# Mutating a nanobody against an SMP-30/gluconolactonase-like protein

The target is an SMP-30/Gluconolactonase/LRE-like region domain-containing protein from Mycobacteriales.

Target sequence: MTLYLAGLEPNRVFSLPGTGGAVTTLAEGTLTDDIAFADGTLFTTDPRGSVLSIPAAGGQLTTVADGLDLPTGVAESGGTLFVVESNAGRILAIPTTGGTPRVVAEGLEAPGPIAVSGETLYIGESGAQRVVSVPTSGGQPTVLAEFNGGTTGVALSGNLIYVSLTDRVVSLPVGGGQPTLVVDGLFSATGLTTVGNTLYIAEHYGSKVVSVPRTGGTTTVVADNLGNLTAIAASSTEGPPSPCGGSVCLGPGSFGSS

Starting nanobody, numbered sequentially along the chain: EVQLVESGGGVVQPGGSLRLSCAASGFLISKNVLYWYRQAAGIERELIARIFRNGGTKYVDSVKGRFTISRDNSENTMYLQMNSLRAEDTGLYYCAKFDPLLRYDPDGAIWGQGTLVTVSS

The predicted pose of the binder on its target:
């Protein structure tokens, strides 16, 4: 399993093994707020107005969309990118191959991070300090929970939403409910992703990736000295595969990565 | 240049009222989530009120029913009407604007300078 990260100082997109180890730079000089992974491709948001694609194996960057109004969060499902325009307060759908954006939702209150599961989008309204859901087909946002703190990341595993705030991660049911603390003591959590029963959390000021069981517990440092991280994605949302013979044996994916 | 300037603070007796103003420049208050915070000496800054883009408002329990946040979009100014003031309301009052590019900071907002409110008998 591979982790994909973006950071500042230096501005880069890079990868490392989920167990830790050697960093591989995939792009330099890129200003990146969020990352989504799909089918060997990274999709990144540049808050100056663009969405880029980057081969996960390395290679040439391609512009997927530009002229966007402060794009921040990005998630992929079924060949569609869902991109948050944080300044405009709306969510766009954009084909992964490029093309005309379609407005999915508007009237969001200072939105930032986004995740998709099935036909539902989950959005952190960072400035409103809450998390909402919207159908991928469009509609009015539904408030799922409110916090004392800005939402910095959203990910899903099973029937739970995991929300990072600057110093902690909480969980709540996908239909809404009272948040439950998962882990605290984080140094500016900027995003998280779920892989099986494990959360991977990027720390901006901590300059590291930590892991923790999705049920909570003690963090483990996966890698440190990574710079000021802004985003994290994983190559898979499933845990280690079960042993299979020579045939491909994949467990069902329940949710995409954030 | 994005700026927020608070005014209207002063000394008032318990039970009194004050109206704070937050003049904004460099952005439209109608398109942003805005906050009022207060900070008493030796205590962390406390969020007390929010106004959303759609005009909805939210208050912490300690001020609910006594404080009213409002805005005048034509003057690009937000207000905090404070009634039934108590000694514990003494502190430095800040208006703030959310900034998604500062979300990594614990104080992920653009702040005014603050205006002092003193409630003393």
């Amino acid at each position: 399993m591979t982790l994909y990260l973006a950071g500042l100082e230096p501005n880069r997109v890079f990868s490392l093994p989920g167990t830790g180890g050697a960093v591989t730079t995939l792009a330099e000089g890129t200003l990146t707020d969020d990352i989504a992974f799909a089918d060997g491709t990274l999709f990144t948001t540049d808050p100056r107005g663009s969405v880029l694609s980057i081969p996960a194996a390395g290679g040439q960057l391609t512009t997927v969309a530009d002229g966007l109004d402060l794009p921040t969060g990005v998630a992929e499902s079924g060949g569609t990118l869902f991109v948050v325009e944080s300044n405009a307060g709306r969510i766009l759908a954009i084909p992964t191959t490029g093309g005309t954006p379609r407005v999915v939702a508007e009237g969001l209150e200072a939105p930032g991070p986004i995740a998709v599961s099935g036909e539902t989008l989950y959005i952190g309204e960072s400035g409103a300090q809450r998390v909402v859901s919207v159908p991928t087909s469009g509609g009015q946002p539904t408030v799922l929970a409110e916090f004392n703190g800005g939402t910095t990341g959203v990910a899903l595993s099973g029937n739970l939403i995991y929300v990072s705030l600057t110093d902690r991660v909480v969980s709540l049911p996908v239909g809404g409910g009272q948040p439950t603390l998962v882990v605290d003591g984080l140094f500016s959590a900027t995003g998280l992703t779920t892989v099986g029963n494990t959360l991977y959390i990027a720390e901006h000021y901590g300059s590291k990736v930590v892991s923790v069981p999705r049920t909570g517990g003690t963090t483990t440092v996966v890698a440190d000295n990574l710079g000021n991280l802004t985003a994290i994605a994983a190559s898979s949302t499933e845990g280690p595969p079960s042993p299979c013979g020579g045939s491909v044996c994949l467990g069902p994916g329940s949710f995409g990565s954030s | 240049e994005v700026q927020l300037v608070e005014s209207g603070g002063g000394v008032v007796q318990p039970g009194g009222s004050l109206r704070l103003s937050c003049a904004a420049s460099g952005f439209l208050i109608s398109k942003n989530v805005l906050y009022w915070y207060r900070q008493a000496a030796g205590i962390e800054r406390e969020l007390i009120a929010r106004i959303f883009r759609n005009g909805g408002t939210k208050y912490v329990d300690s001020v609910k029913g006594r404080f009213t946040i409002s805005r005048d979009n034509s003057e690009n100014t937000m207000y905090l009407q404070m009634n039934s003031l108590r000694a514990e309301d003494t502190g430095l009052y800040y208006c703030a604007k959310f900034d998604p590019l500062l979300r990594y900071d614990p104080d992920g907002a653009i702040w005014g300078q603050g205006t002092l409110v003193t409630v003393s008998s």

All structures and outcomes here are computed predictions, untested by experiment.

## 1. What do Tyr35Phe, Leu101Trp and Tyr104Thr do?

Computed binding goes down sharply, and no reliable pose emerges. In CDR1, phenylalanine lacks the hydroxyl that Tyr35 offers to the backbone of target Gly127. In CDR3, tryptophan may crowd the spot where Leu101 meets target Pro47 and Leu70. Threonine is probably too short to replace Tyr104, which hydrogen-bonds to target Asp33 and rests against Thr190, His204 and Thr230.

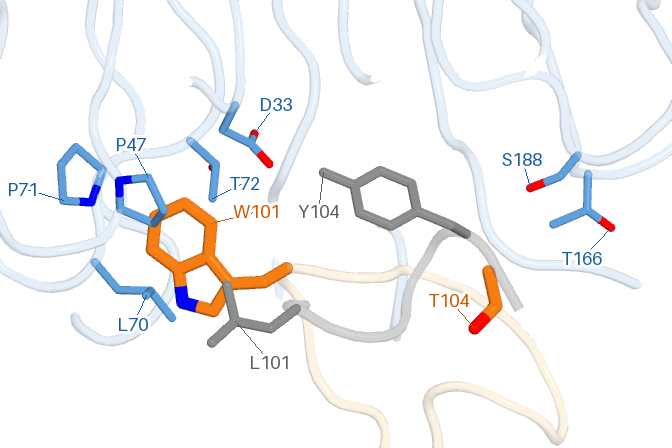
Tyr104Thr and Leu101Trp on the earlier pose, with old side chains gray, new ones orange, and target residues, including Asp33, Pro47 and Leu70, blue. These views use one predicted model apiece and draw its polar contacts as dashes; the text follows the consensus of the predictions, so the two can differ.

## 2. How do Arg50Gly, Asn54Gly and Arg103Asn fare?

They send computed binding far down, leaving the pose uncertain. In CDR2, Arg50 originally hydrogen-bonds to the backbone of target Ala128, and two glycines may loosen that loop. In CDR3, neutral asparagine cannot reproduce Arg103's salt bridge with target Asp33.

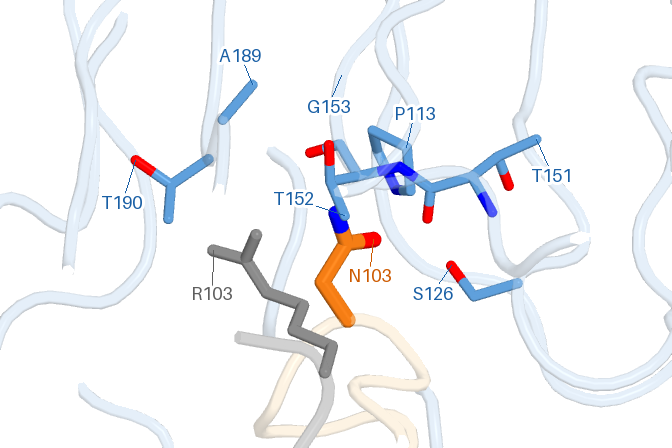
Arg103Asn on the earlier pose, near target Ser126, Thr152 and Thr190.

## 3. What about Arg53Tyr, Asn54Lys and Arg103Gln?

Computed binding falls steeply, with no dependable pose. In the starting CDR2, Arg53 hydrogen-bonds to the backbones of target Ala88 and Leu108, a pattern tyrosine may struggle to match. Lys54 adds a positive charge near target Glu109, but Gln103 removes the one facing target Asp33.

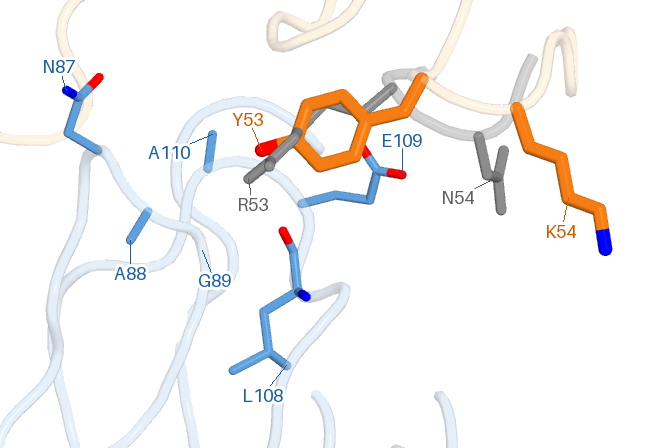
Arg53Tyr and Asn54Lys on the earlier pose, near target Ala88, Leu108 and Glu109.

## 4. What follows from Val33Met, Tyr35Ala and Arg50Tyr?

Computed binding drops a long way, and the nanobody cannot be placed reliably. Its Val33 only grazes the target, whereas Tyr35 and Arg50 hydrogen-bond to the backbone at target Gly127 and Ala128. Disturbing those neighbouring bonds is a plausible cause.

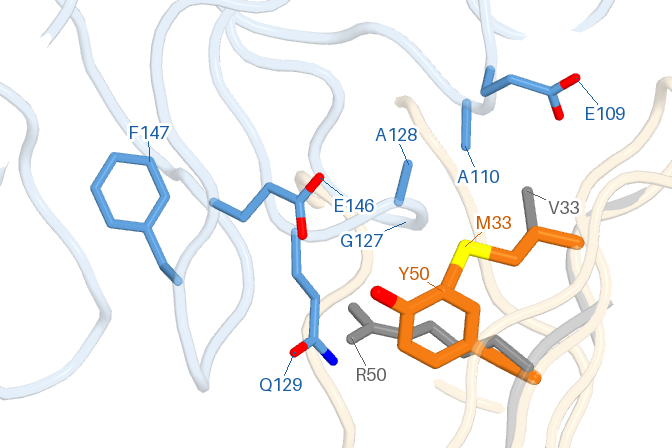
Arg50Tyr and Val33Met on the earlier pose, near target Glu109, Gly127 and Ala128.

## 5. What happens with Arg50Asn, Asn54Lys, Phe98Leu and Asp105Phe?

The result is a large fall in computed binding and an unresolved pose. Asn50 probably lacks arginine's reach. In CDR3, leucine offers less surface than Phe98 to target Ala110, Ser126 and Gly127, and phenylalanine cannot make Asp105's hydrogen bond to target Tyr205.

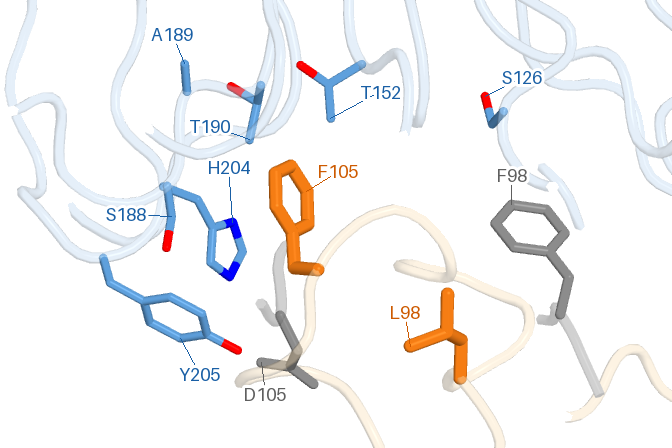
Asp105Phe and Phe98Leu with target Ser126, His204 and Tyr205.

## 6. How does CDR3 respond to Pro100Ile, Arg103Lys, Tyr104Val and Asp105Tyr?

Computed binding goes far down, without a trustworthy pose. Lysine keeps the charge but lacks Arg103's branched tip, which may be needed to bond with the backbones of both target Asp33 and Thr230. Valine also removes Tyr104's ring and hydroxyl, so no single mutation can be blamed.

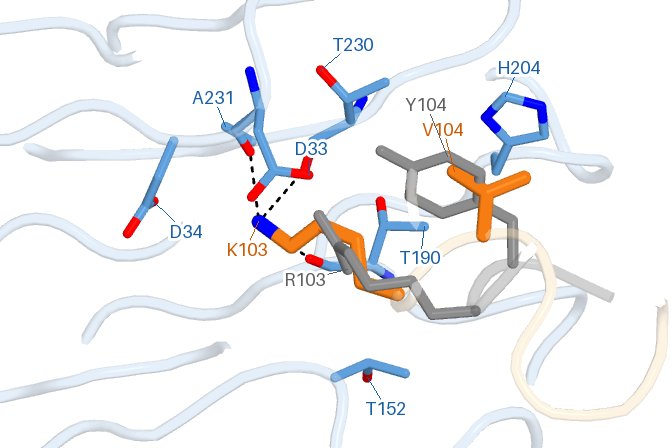
Arg103Lys and Tyr104Val with target Asp33, His204 and Thr230.

## 7. Where do Asn54Tyr, Arg103Tyr and Pro106Leu lead?

Computed binding declines heavily, and the pose is unclear. Tyr103 gives up the salt bridge to target Asp33. Pro106 only brushes target Thr166, although its rigid ring may help shape CDR3.

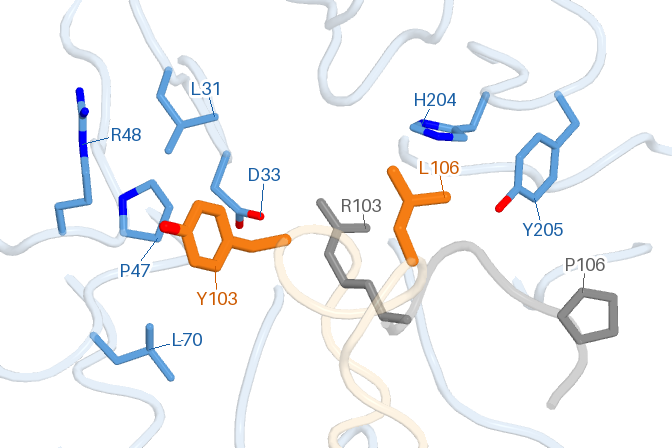
Arg103Tyr and Pro106Leu on the earlier pose, near target Asp33, His204 and Tyr205.

## 8. What comes of Asn54Gly, Pro100Ala and Asp105Asn?

This variant takes computed binding sharply down and has no convincing pose. Asn54 bonds to target Glu109 through its own backbone, which glycine could also do, and Asn105 could in principle still bond to target Tyr205. Looser loops may be responsible, or reduced packing where Pro100 meets target Leu70 and Ser86.

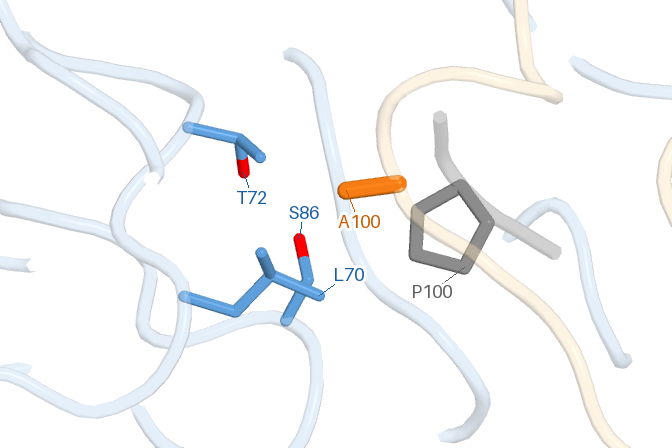
Pro100Ala with target Leu70, Thr72 and Ser86.

## 9. What do Lys58Ser, Pro100Ile and Ala109Asn do?

Computed binding goes up, and all three mutations carry forward into the best design so far. Ile100 takes proline's place against target Leu70 and Ser86, where its branched hydrocarbon may fit better. Elsewhere, the binder's Val33 now packs against target Gly127, and its Arg103 against target Ser126.

In CDR2, Ser58 gives up a salt bridge with target Glu146, so that pairing appears dispensable. Binder position 109, in CDR3, has no consistent contact before or after. No mutation's contribution is isolated.

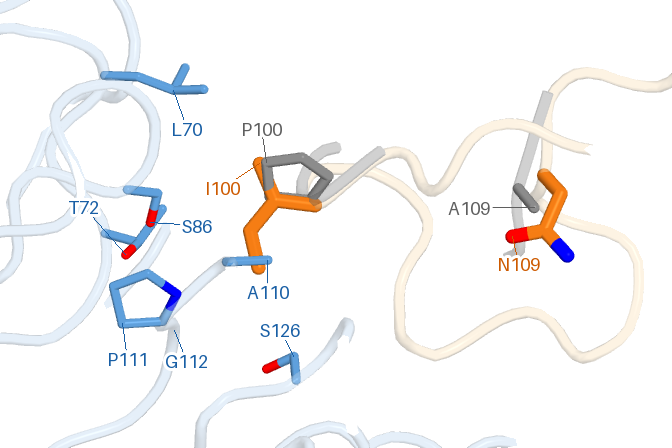
Pro100Ile and Ala109Asn with target Leu70, Ser86 and Ser126.

## 10. How do Leu28Ile, Asn32His and Phe98Tyr fare?

Against the new best design so far, computed binding goes down. Tyr98 lies on target Ala110, Ser126 and Gly127 just as phenylalanine does, and CDR1 positions 28 and 32 make no lasting contact in either form. The contacts do not explain the decline.

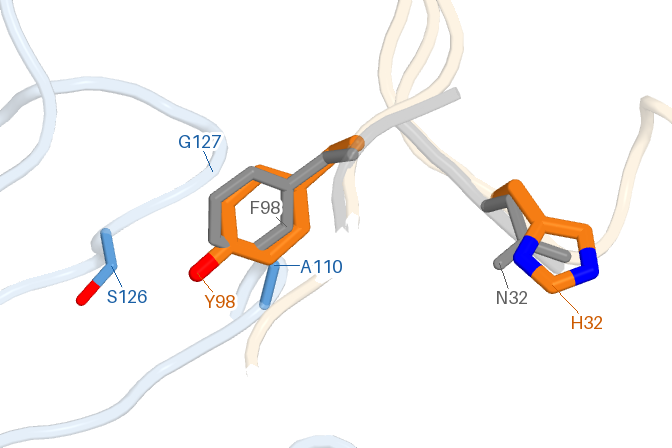
Phe98Tyr and Asn32His with target Ala110, Ser126 and Gly127.

## 11. What about Asn54Tyr, Ile100Pro, Tyr104Phe and Pro106Arg?

Computed binding drops steeply, and no clear pose remains. Phenylalanine could in principle preserve Tyr104's packing against target Thr190 and His204 and its backbone bond to target Ser188. However, restoring one proline while removing another may reshape CDR3, and Tyr54 adds bulk near target Glu109.

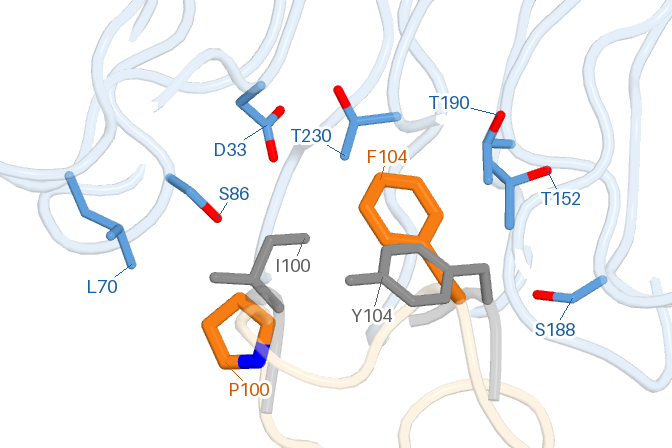
Tyr104Phe and Ile100Pro with target Leu70, Ser188 and Thr190.

## 12. What happens with Asn32His, Val33Thr, Phe52Tyr and Phe98Tyr?

Computed binding rises, making this the best design so far, and the pose shifts. Where Val33 rested against target Gly127, Thr33 meets target Ala128 and hydrogen-bonds to Glu109 through both side chain and backbone. Tyr52 keeps phenylalanine's contact with target Ala128, trades Glu109 for Arg130, and hydrogen-bonds to Glu146. Tyr98 extends its packing to target Gly150, while His32 just grazes target Glu109.

The binder's Tyr35 gains a bond to the backbone of target Ala128, and framework Tyr37 gains one to target Asn148. In exchange, the backbones of Arg53 and Asn54 release target Glu109.

Asn32His and Phe98Tyr also appear in variant 10, so the hydroxyls at 33 and 52, each meeting a glutamate, plausibly make the difference. The absence of Leu28Ile could matter too.

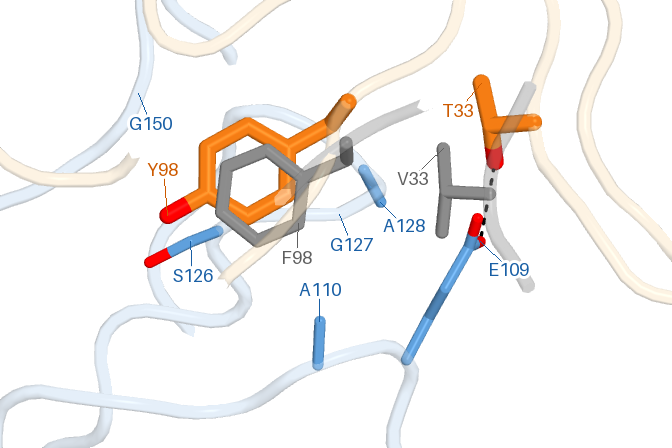
Phe98Tyr and Val33Thr with target Glu109, Ala128 and Gly150.

## 13. How does CDR1 respond to Leu28Ile, Lys31Ser and Leu34Met?

Computed binding goes far down, and the placement becomes uncertain. Lys31 only skims target Glu109 and neither leucine has a steady contact, so direct contacts explain little. Losing a positive charge or disturbing the loop's internal support may be the cause.

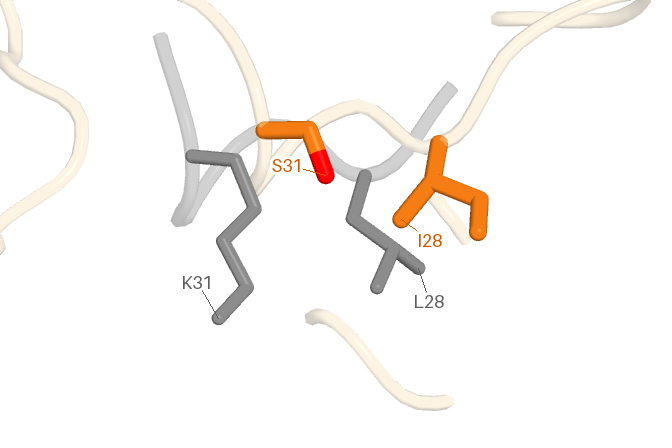
Lys31Ser and Leu28Ile, with no target residue close enough to show.

## 14. Where do Ser58Lys, Asp105Glu and Asn109Leu lead?

Computed binding stays about level, and the mutations are not kept. Ser58 by now hydrogen-bonds to target Glu146, and lysine substitutes a salt bridge. Glu105 preserves the bond to target Tyr205, while Leu109, like asparagine, hardly meets target Gln129. These look like even trades, although Tyr35 loses its bond to target Ala128.

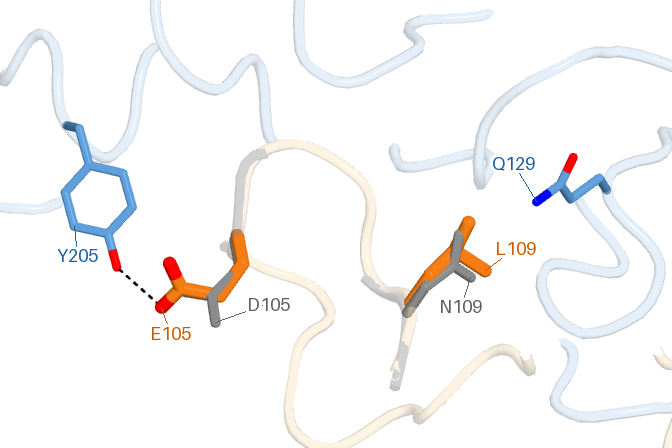
Asp105Glu and Asn109Leu with target Gln129 and Tyr205.

## 15. What comes of Tyr52Arg, Ser58Arg, Asp105Glu and Asn109Phe?

Computed binding falls sharply. Both new arginines replace hydrogen bonds to target Glu146 with salt bridges, and the binder's Arg50 joins them. But Arg52 sits close to target Arg130, so the crowded positive charges may repel. Tyr35 and Tyr37 also lose their bonds to target Ala128 and Asn148. Glu105, tolerated in variant 14, is a less likely cause.

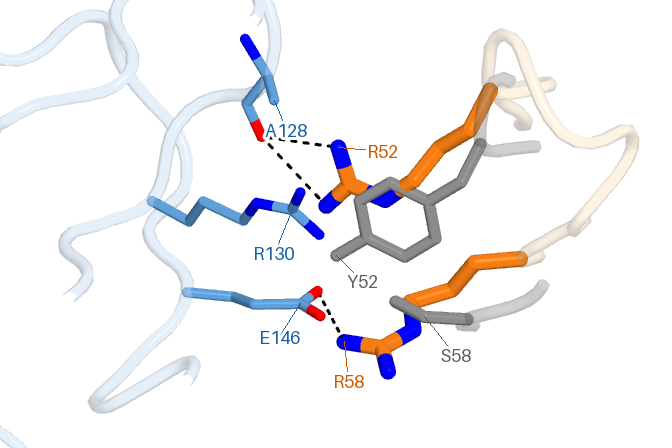
Tyr52Arg and Ser58Arg with target Ala128, Arg130 and Glu146.

## 16. What follows from Arg50Tyr, Arg103Asn, Asp105Asn and Asn109Val?

Computed binding goes down by a wide margin, with no reliable pose. In the best design so far, Arg50 hydrogen-bonds to the backbones of target Ala128, Gln129 and Phe147, a network one tyrosine hydroxyl is unlikely to replace. Asn103 also forfeits the salt bridge to target Asp33.

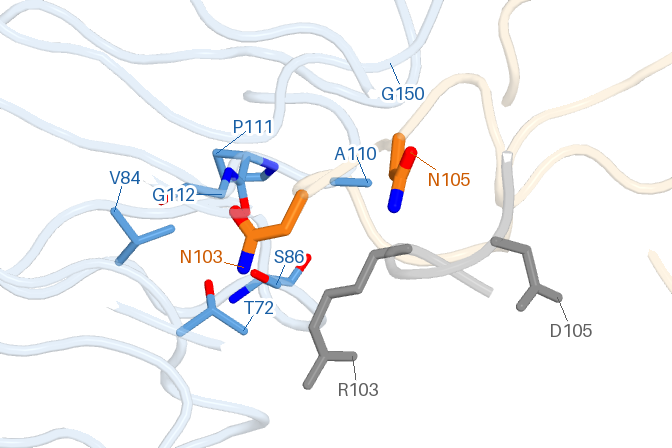
Arg103Asn and Asp105Asn on the earlier pose, near target Thr72, Ser86 and Ala110.

## What does this target want from a binder?

The overall best is variant 12: EVQLVESGGGVVQPGGSLRLSCAASGFLISKHTLYWYRQAAGIERELIARIYRNGGTSYVDSVKGRFTISRDNSENTMYLQMNSLRAEDTGLYYCAKYDILLRYDPDGNIWGQGTLVTVSS

It carries Asn32His, Val33Thr, Phe52Tyr, Lys58Ser, Phe98Tyr, Pro100Ile and Ala109Asn. Its computed binding is far above the start's, and its interface is predicted with moderate confidence.

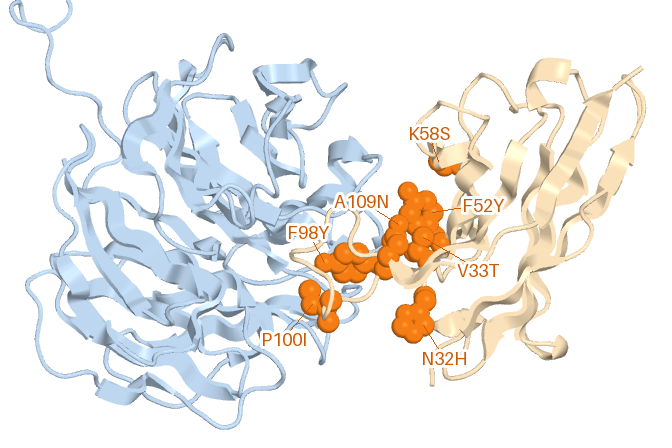
The final complex, with the target pale blue, the binder pale orange and the mutated side chains as orange spheres.

Because the mutations come in groups, each position's role is an inference. In CDR1 and CDR2, the predictions favor hydrogen-bond donors: Thr33 for target Glu109, Tyr52 for target Glu146, and Tyr35 and Arg50 for the target backbone around Ala128. Arg53 adds a salt bridge to target Glu109, while binder position 58 appears to accept serine or lysine.

In CDR3, they favor an aromatic ring at 98, a hydrophobic side chain such as isoleucine at 100, arginine at 103 facing target Asp33, and tyrosine at 104 against target Thr190 and His204. Either acidic residue at 105 can bond to target Tyr205.

The predictions argue against crowding positive charge beside target Arg130, even to gain salt bridges, and against assuming that CDR1 residues with little contact are free to change. Every variant that replaces the binder's Tyr35, Arg50, Arg103 or Tyr104 has far lower computed binding, so these are the first side chains to preserve.